# A minibinder interface on a DUF1488 family protein

The target was a DUF1488 family protein from Gammaproteobacteria, possibly a single domain of a larger chain. Its site lay mainly on β-strands, where exposed hydrophobic side chains sat beside charged and polar ones.

Target sequence: MSFHMTQTPLYLFANVRHPCEGRPNVTAIVLFGLTVEGEDSPVYMEIRFIDYLARQIDGDHLMFSLDHALMSARNDYGILETDWRAMSTEEIDRIDW

Starting 77-residue minibinder: SEYEKLLPRTVEKAEYLIFEIKPENEEELREVMARHSGDVDEREFEFFARVLEAVQEYGLDEEELRRAVERLLEEFR

Folding the sequences together gives this model.
Amino acid sequence: MSFHMTQTPLYLFANVRHPCEGRPNVTAIVLFGLTVEGEDSPVYMEIRFIDYLARQIDGDHLMFSLDHALMSARNDYGILETDWRAMSTEEIDRIDW
Amino acid sequence: SEYEKLLPRTVEKAEYLIFEIKPENEEELREVMARHSGDVDEREFEFFARVLEAVQEYGLDEEELRRAVERLLEEFR
């Protein structure tokens, strides 16, 4: 409806619903990027965690659309759109790798 | 800009894949990326393949690599 018309950082977290066959130790996904109104095509970073609290990272992917990032997470890990939650400021600060 | 929050991690990945591993061609780059990430995202592969090509064609150093990555990220949507 009414939108905030500036670039806004997006920081989302989700627990994996089922393991991806090629990455059996991944338990959580962070999706980090920018949301913009119809101008910049944001770049998103998908970060895969073996242990989120311990900050043990499996790897990452650079994604070039939000739709692709969400579809990839659904296909690989069964993550539904409703599984994503916003990260707290403290969580975001920990991701600054 | 907010875009600059994504740049350091992308540059670090490019430095690792290209300067540390030093794949000789796109086929080796794909193999390195598959080993590093468990699979290969085709758009991400296309991006790093362009970076590799630029480094090999022009002999880029680290500062030039950063600028090439920045330019390529701005080209994507």

All structures were generated by a model, and every effect on binding was computed from them rather than measured. Each mutant was built from the working design, meaning the best binder up to that point, and compared with it.

## The strand around target Asp60 and Leu62

The first mutant combined Glu44→Met, Phe47→Met and Phe76→Leu, and it was predicted to bind more loosely than the starting design. On binder helix 3, Glu44 had lain against target His61 and Leu62 and hydrogen-bonded to the Leu62 backbone. Both phenylalanines had touched target Phe64. The mutant could not be placed reliably, and no single change could be blamed.

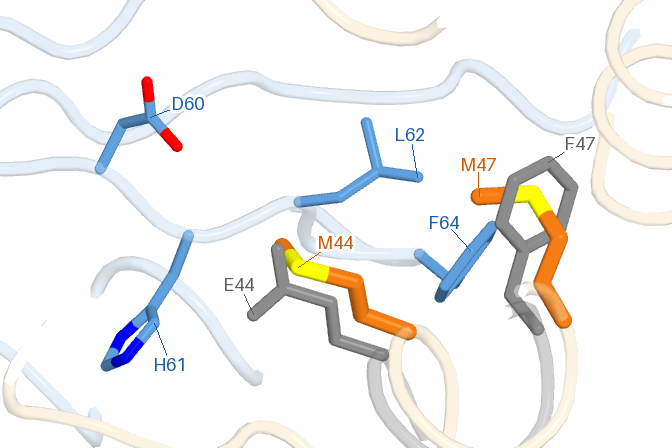
Glu44→Met and Phe47→Met overlaid on the earlier pose near target His61, Leu62 and Phe64, with old side chains gray, new ones orange and target residues blue. In every panel, a dashed line is a polar contact in that particular model; the text follows the consensus of the predictions, so the two can differ.

Arg9→Gln, Glu44→Trp and Phe47→Asn together yielded a looser predicted binder. They removed the binder's Arg9 salt bridge to target Asp60, its Glu44 carboxylate and an aromatic ring that had covered target Leu62 and Phe64. The modelled placement was too uncertain to show new contacts.

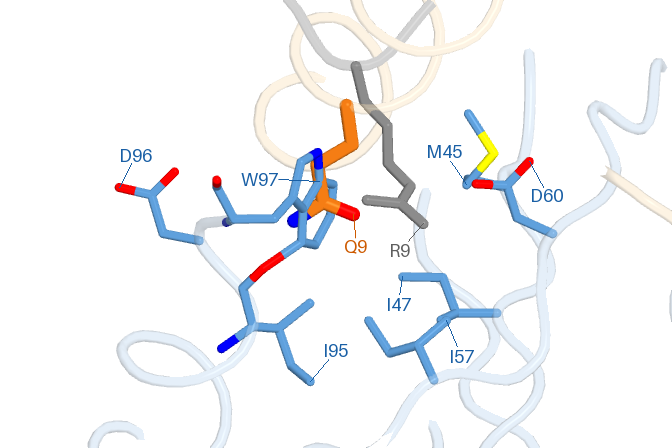
Arg9→Gln overlaid on the earlier pose, near target Met45, Ile47 and Asp60.

Glu44→Asn was then made alone, and predicted binding declined. No dependable pose emerged. Asparagine is shorter than glutamate and neutral, so lost reach or charge may have cost the hydrogen bond to the target Leu62 backbone.

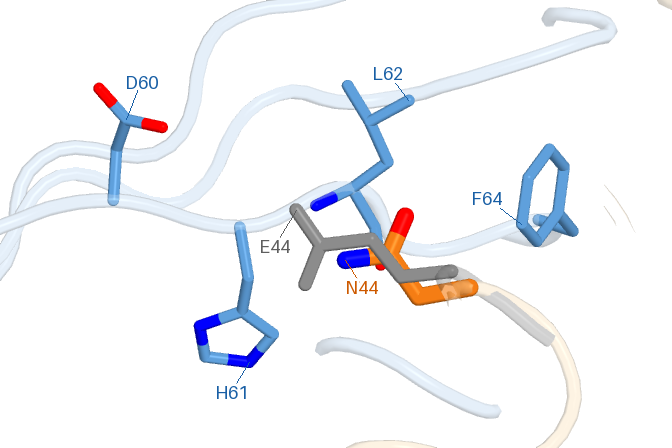
Glu44→Asn beside target Asp60, His61 and Leu62.

With Arg9→Gln alone, the binder was also expected to hold the target more loosely. This helix 1 arginine had rested on target Met45 while pairing with Asp60. Glutamine cannot form that salt bridge, a plausible cause, although the mutant's position was unresolved.

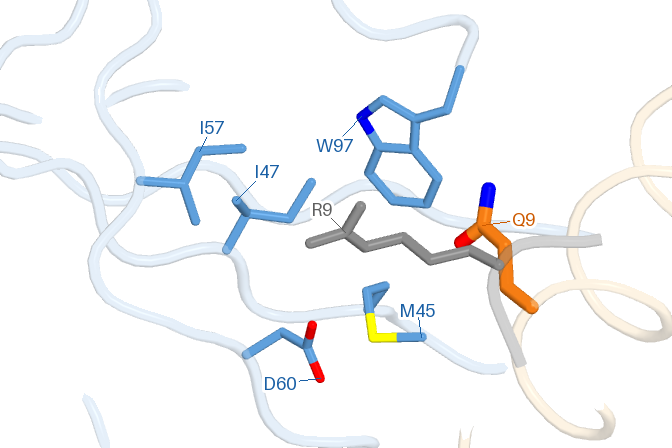
Arg9→Gln near target Met45, Ile47 and Asp60.

Thr10→Ile, on helix 1, yielded a tighter predicted binder, which became the working design. Threonine had only grazed target Met45 and Leu62, whereas isoleucine packed against Leu62. Replacing a hydroxyl with more hydrocarbon probably suited this nonpolar patch. Binder Glu2 also gained a hydrogen bond to target Tyr11.

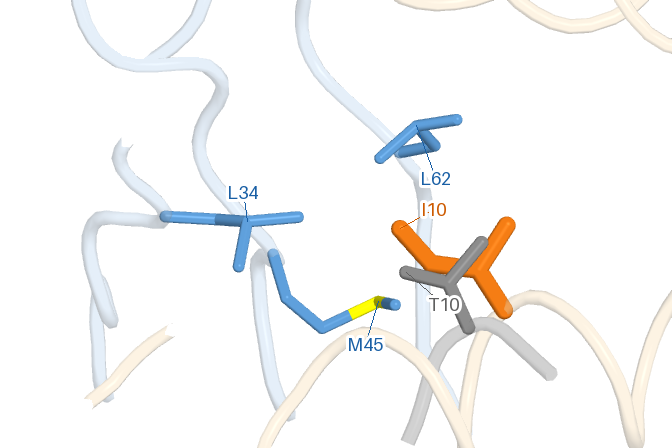
Thr10→Ile with target Leu34, Met45 and Leu62.

Glu44→Asn was made again, now alongside Ile10, and the computed outcome was a large decline. Once more the binder had no trustworthy placement. The added packing on target Leu62 apparently could not stand in for the glutamate.

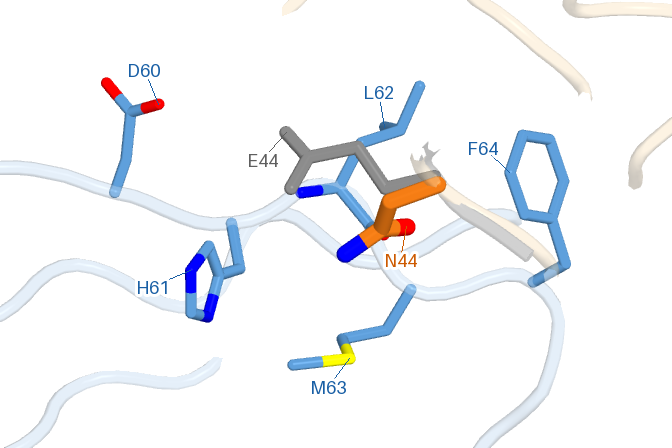
Glu44→Asn overlaid on the earlier pose, along target Asp60 to Phe64.

## The flanks near target His68, Arg48 and Trp97

The next mutant carried Arg43→Trp on helix 3 and was a looser predicted binder than the working design. Arginine had touched both target Phe64 and His68, while tryptophan kept only Phe64. A long, flexible side chain may have spanned the two better than a rigid ring.

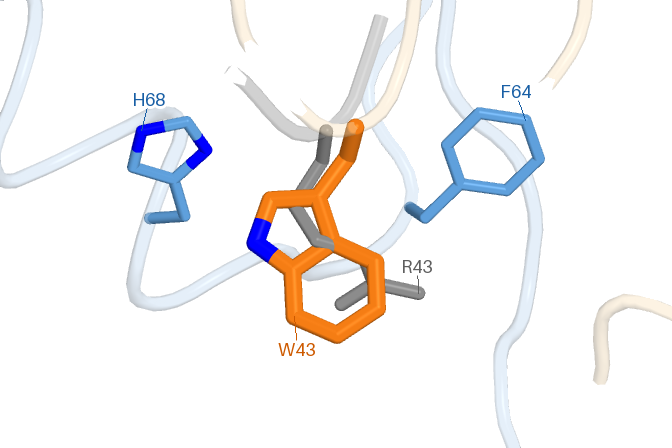
Arg43→Trp beside target Phe64 and His68.

Glu12→Arg with Ser37→Tyr gave tighter modelled binding, and both were kept. Binder Glu12 had had no stable partner, but Arg12 hydrogen-bonded to the backbone of Trp97, the target's last residue. On helix 2, Tyr37 bonded through its own backbone to target Arg48, which serine had only brushed in the working design. Binder Leu73 also gained target Phe64, while binder Arg43 lost His68. The two changes' contributions were not separable here.

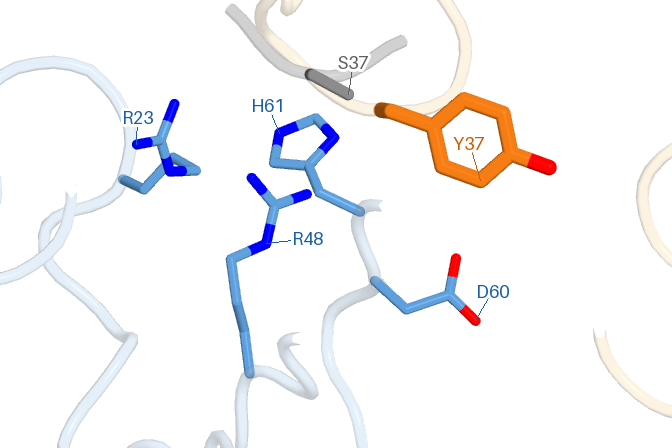
Ser37→Tyr among target Arg23, Arg48, Asp60 and His61.

Asp41→Ala and Glu44→Arg were introduced together, and predicted binding fell steeply. Binder Asp41, in the loop before helix 3, had hydrogen-bonded to target His68, which an alanine side chain cannot do. Arginine at 44 replaced a hydrogen-bond acceptor with a larger, positive donor. Either could have mattered, and no reliable complex was obtained.

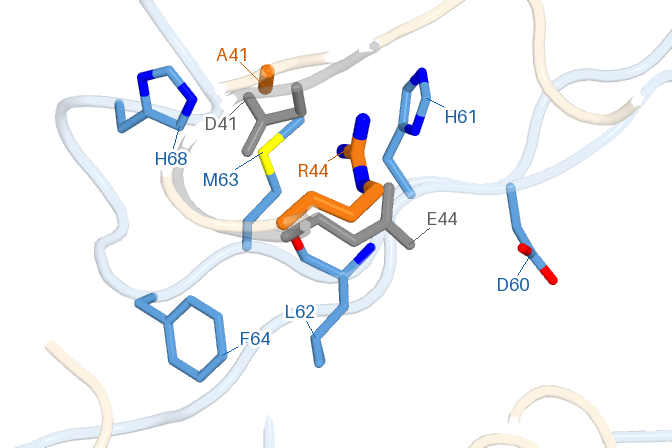
Asp41→Ala and Glu44→Arg overlaid on the earlier pose, near target His61, Leu62 and His68.

A mutant with Asn25→Thr, Ala34→Leu and His36→Arg was predicted to bind more tightly, and all three changes were carried forward. Binder positions 25 and 34 made no lasting target contact before or after. Arg36, on helix 2, gained a hydrogen bond to the backbone of target Asp58. Its greater reach was a plausible explanation, though it was never tested alone.

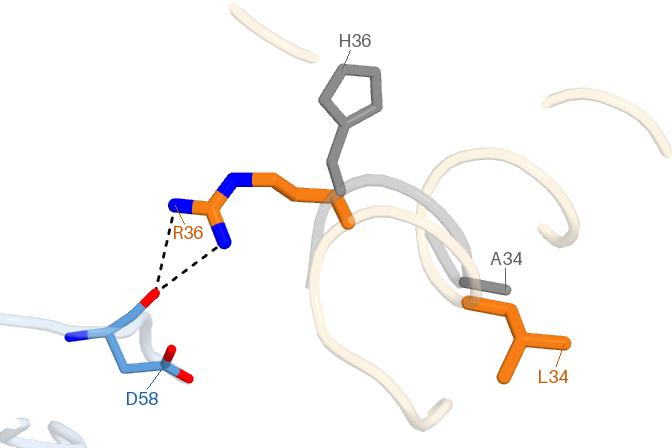
His36→Arg and Ala34→Leu, shown with target Asp58.

## The binder's C-terminus and the loop before helix 3

Phe47→Trp with Arg77→Tyr yielded a far looser predicted binder. Trp47 still lay on target Leu62 and Phe64. Tyr77 touched target Leu34 and bonded to the Val43 backbone, but gave up a salt bridge to target Glu39. Despite some new packing elsewhere, binder Lys13 lost its salt bridge to target Asp60, and binder Asp39 lost hold of target His61. The bulky rings may have shifted the binder away from these polar partners.

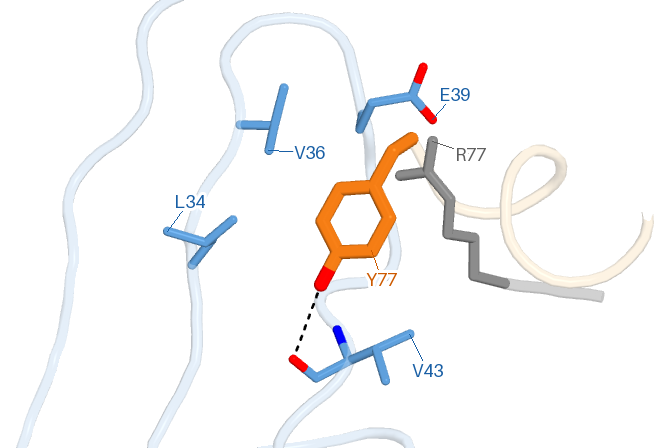
Arg77→Tyr near target Leu34, Glu39 and Val43, with the old binder overlaid on the new pose.

Asp39→Glu and Arg77→Lys were made next, and computed binding declined. In the binder loop, Glu39 kept the salt bridges to target Arg23 and Arg48 but lost the packing and hydrogen bond with His61. Lys77 still paired with the target's own Glu39 but no longer touched Val43. Preserving charge seemed insufficient when side-chain shape changed.

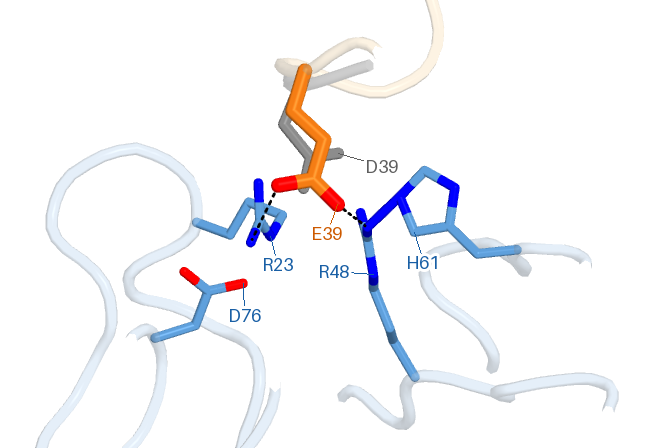
Asp39→Glu among target Arg23, Arg48, His61 and Asp76.

The mutant carrying Pro8→Ser and Asp41→Glu was a tighter binder in the prediction and became the working design. Binder Glu41 kept the hydrogen bond to target His68, added one to Ser72 and packed against His61 and Met63. Its extra reach apparently outweighed the nearness of target Glu46 and Asp76. Binder position 8 had no steady contact either way, although removing proline might have stabilized helix 1.

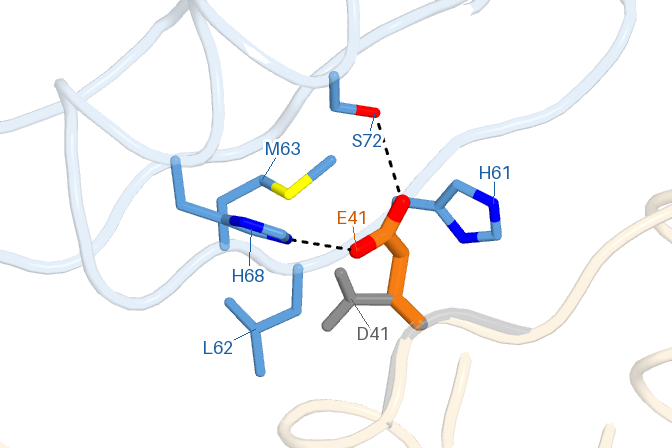
Asp41→Glu with target His61, Met63, His68 and Ser72.

Phe76→Met, on helix 4, gave tighter predicted binding and was retained. Both side chains lay against target Phe64, and binder Leu6 lost its contact with target Val43, so the contacts did not explain the gain.

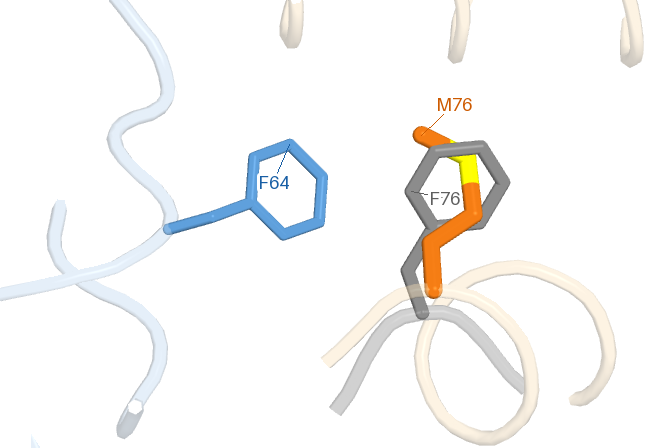
Phe76→Met beside target Phe64.

## Binder helices 1 to 3 along the target strands

Glu2→Met and Tyr37→Ser were introduced, and the modelled outcome was a decline. Binder Glu2 had touched target Pro9 and hydrogen-bonded to Tyr11. Met2 lay on target Phe32 and Trp97 instead, and other helix 1 residues lost packing on target Phe32, Met45 and Ile47. Ser37 kept the backbone bond to target Arg48 but lacked tyrosine's contacts with Gly59 and His61. Either change could have been responsible.

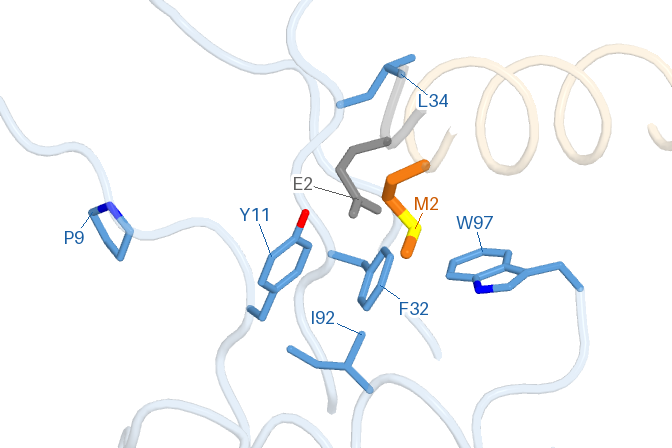
Glu2→Met near target Pro9, Tyr11, Phe32 and Trp97.

With Arg12→Leu, the binder was predicted to be looser than the working design. Leucine made no persistent target contact, and its side chain cannot donate a hydrogen bond to the target Trp97 backbone. This suggested that the arginine's bond was useful, although binder Leu6 also slipped off target Met45.

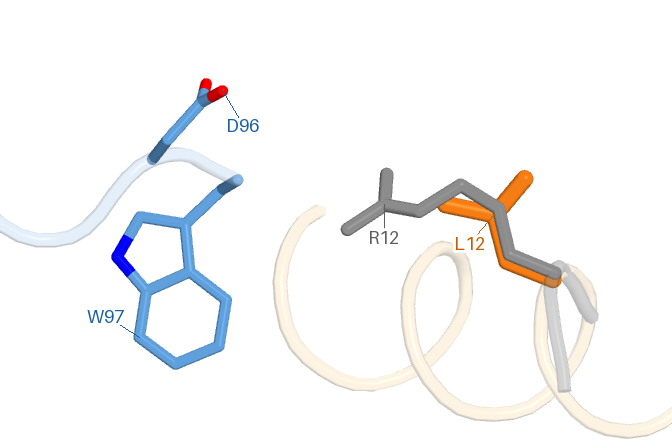
Arg12→Leu beside target Asp96 and Trp97.

Glu44→Tyr yielded a much looser predicted binder. The ring packed against target His61, Leu62 and Phe64, but the hydrogen bonds to His61 and the Leu62 backbone disappeared, as did the bond from binder Tyr37 to target Arg48. Packing appeared a poor substitute for those polar contacts.

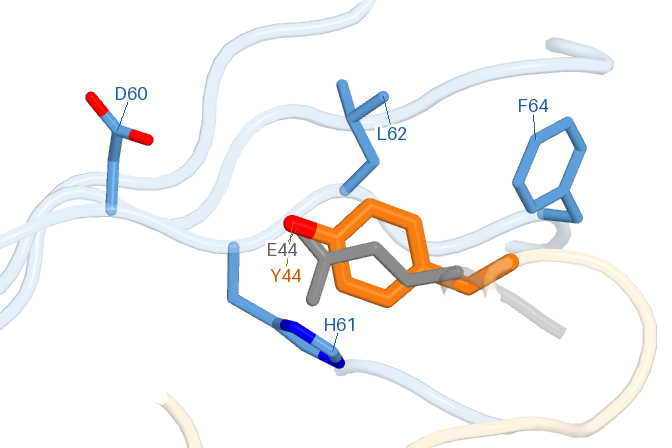
Glu44→Tyr with target His61, Leu62 and Phe64.

Arg43→Ala and Glu44→Gln were made together, and expected binding dropped sharply. Ala43 still touched target Phe64, and Gln44 kept glutamate's hydrogen bonds without placing a like charge beside target Asp60. Local contacts therefore did not explain the drop. Losses elsewhere, including the salt bridge from binder Lys13 to target Asp60, may have contributed, but neither change was isolated.

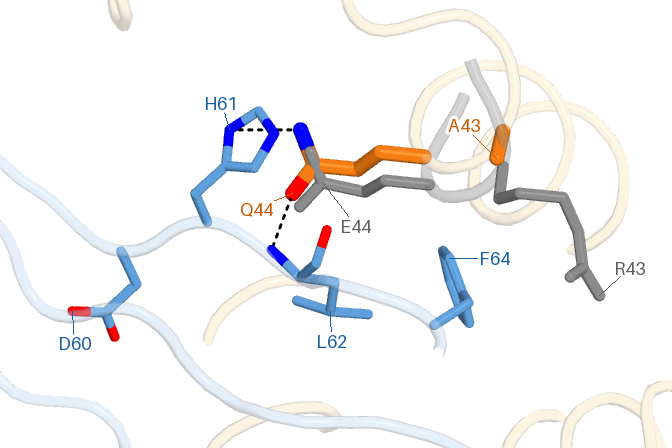
Glu44→Gln and Arg43→Ala near target Asp60, His61, Leu62 and Phe64.

## The whole interface

The best design was the one reached with Phe76→Met. It also carried Pro8→Ser, Thr10→Ile, Glu12→Arg, Asn25→Thr, Ala34→Leu, His36→Arg, Ser37→Tyr and Asp41→Glu. It was predicted to bind far better than the start, with a confidently modelled interface.

Final sequence: SEYEKLLSRIVRKAEYLIFEIKPETEEELREVMLRRYGDVEEREFEFFARVLEAVQEYGLDEEELRRAVERLLEEMR

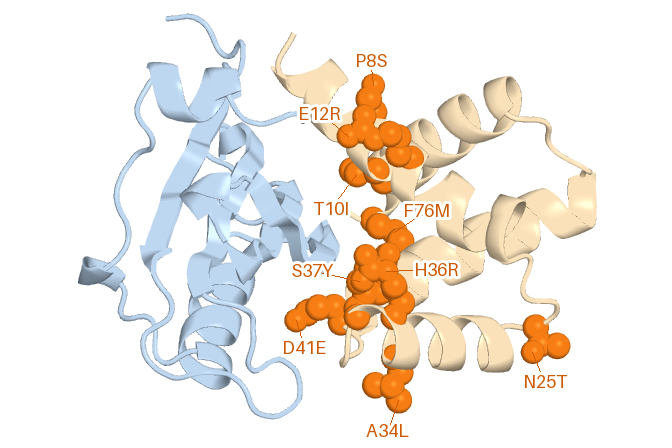
The final complex, with the target pale blue, the binder pale orange and side chains that differ from the start as orange spheres.

The predictions favored a binder anchored along target Asp60 to Phe64. Glutamate at binder position 44 was the clearest preference, since every mutant that replaced it fared worse. Binder Arg9 and Lys13 supplied positive charge for target Asp60, while nonpolar Ile10, Phe47 and Met76 covered target Met45, Leu62 and Phe64.

Around that center, the favored binder had aspartate at 39 for target Arg23, Arg48 and His61, and glutamate at 41 for His68 and Ser72. Its arginines at 12 and 36 reached the target backbone, and its tyrosine at 37 lay on target Gly59 and His61. Several of these preferences rested on combined changes.

The predictions argued against neutralizing binder Arg9 or Arg12, placing bulky aromatics at 43 or 44, and trading hydrogen bonds or salt bridges for extra packing.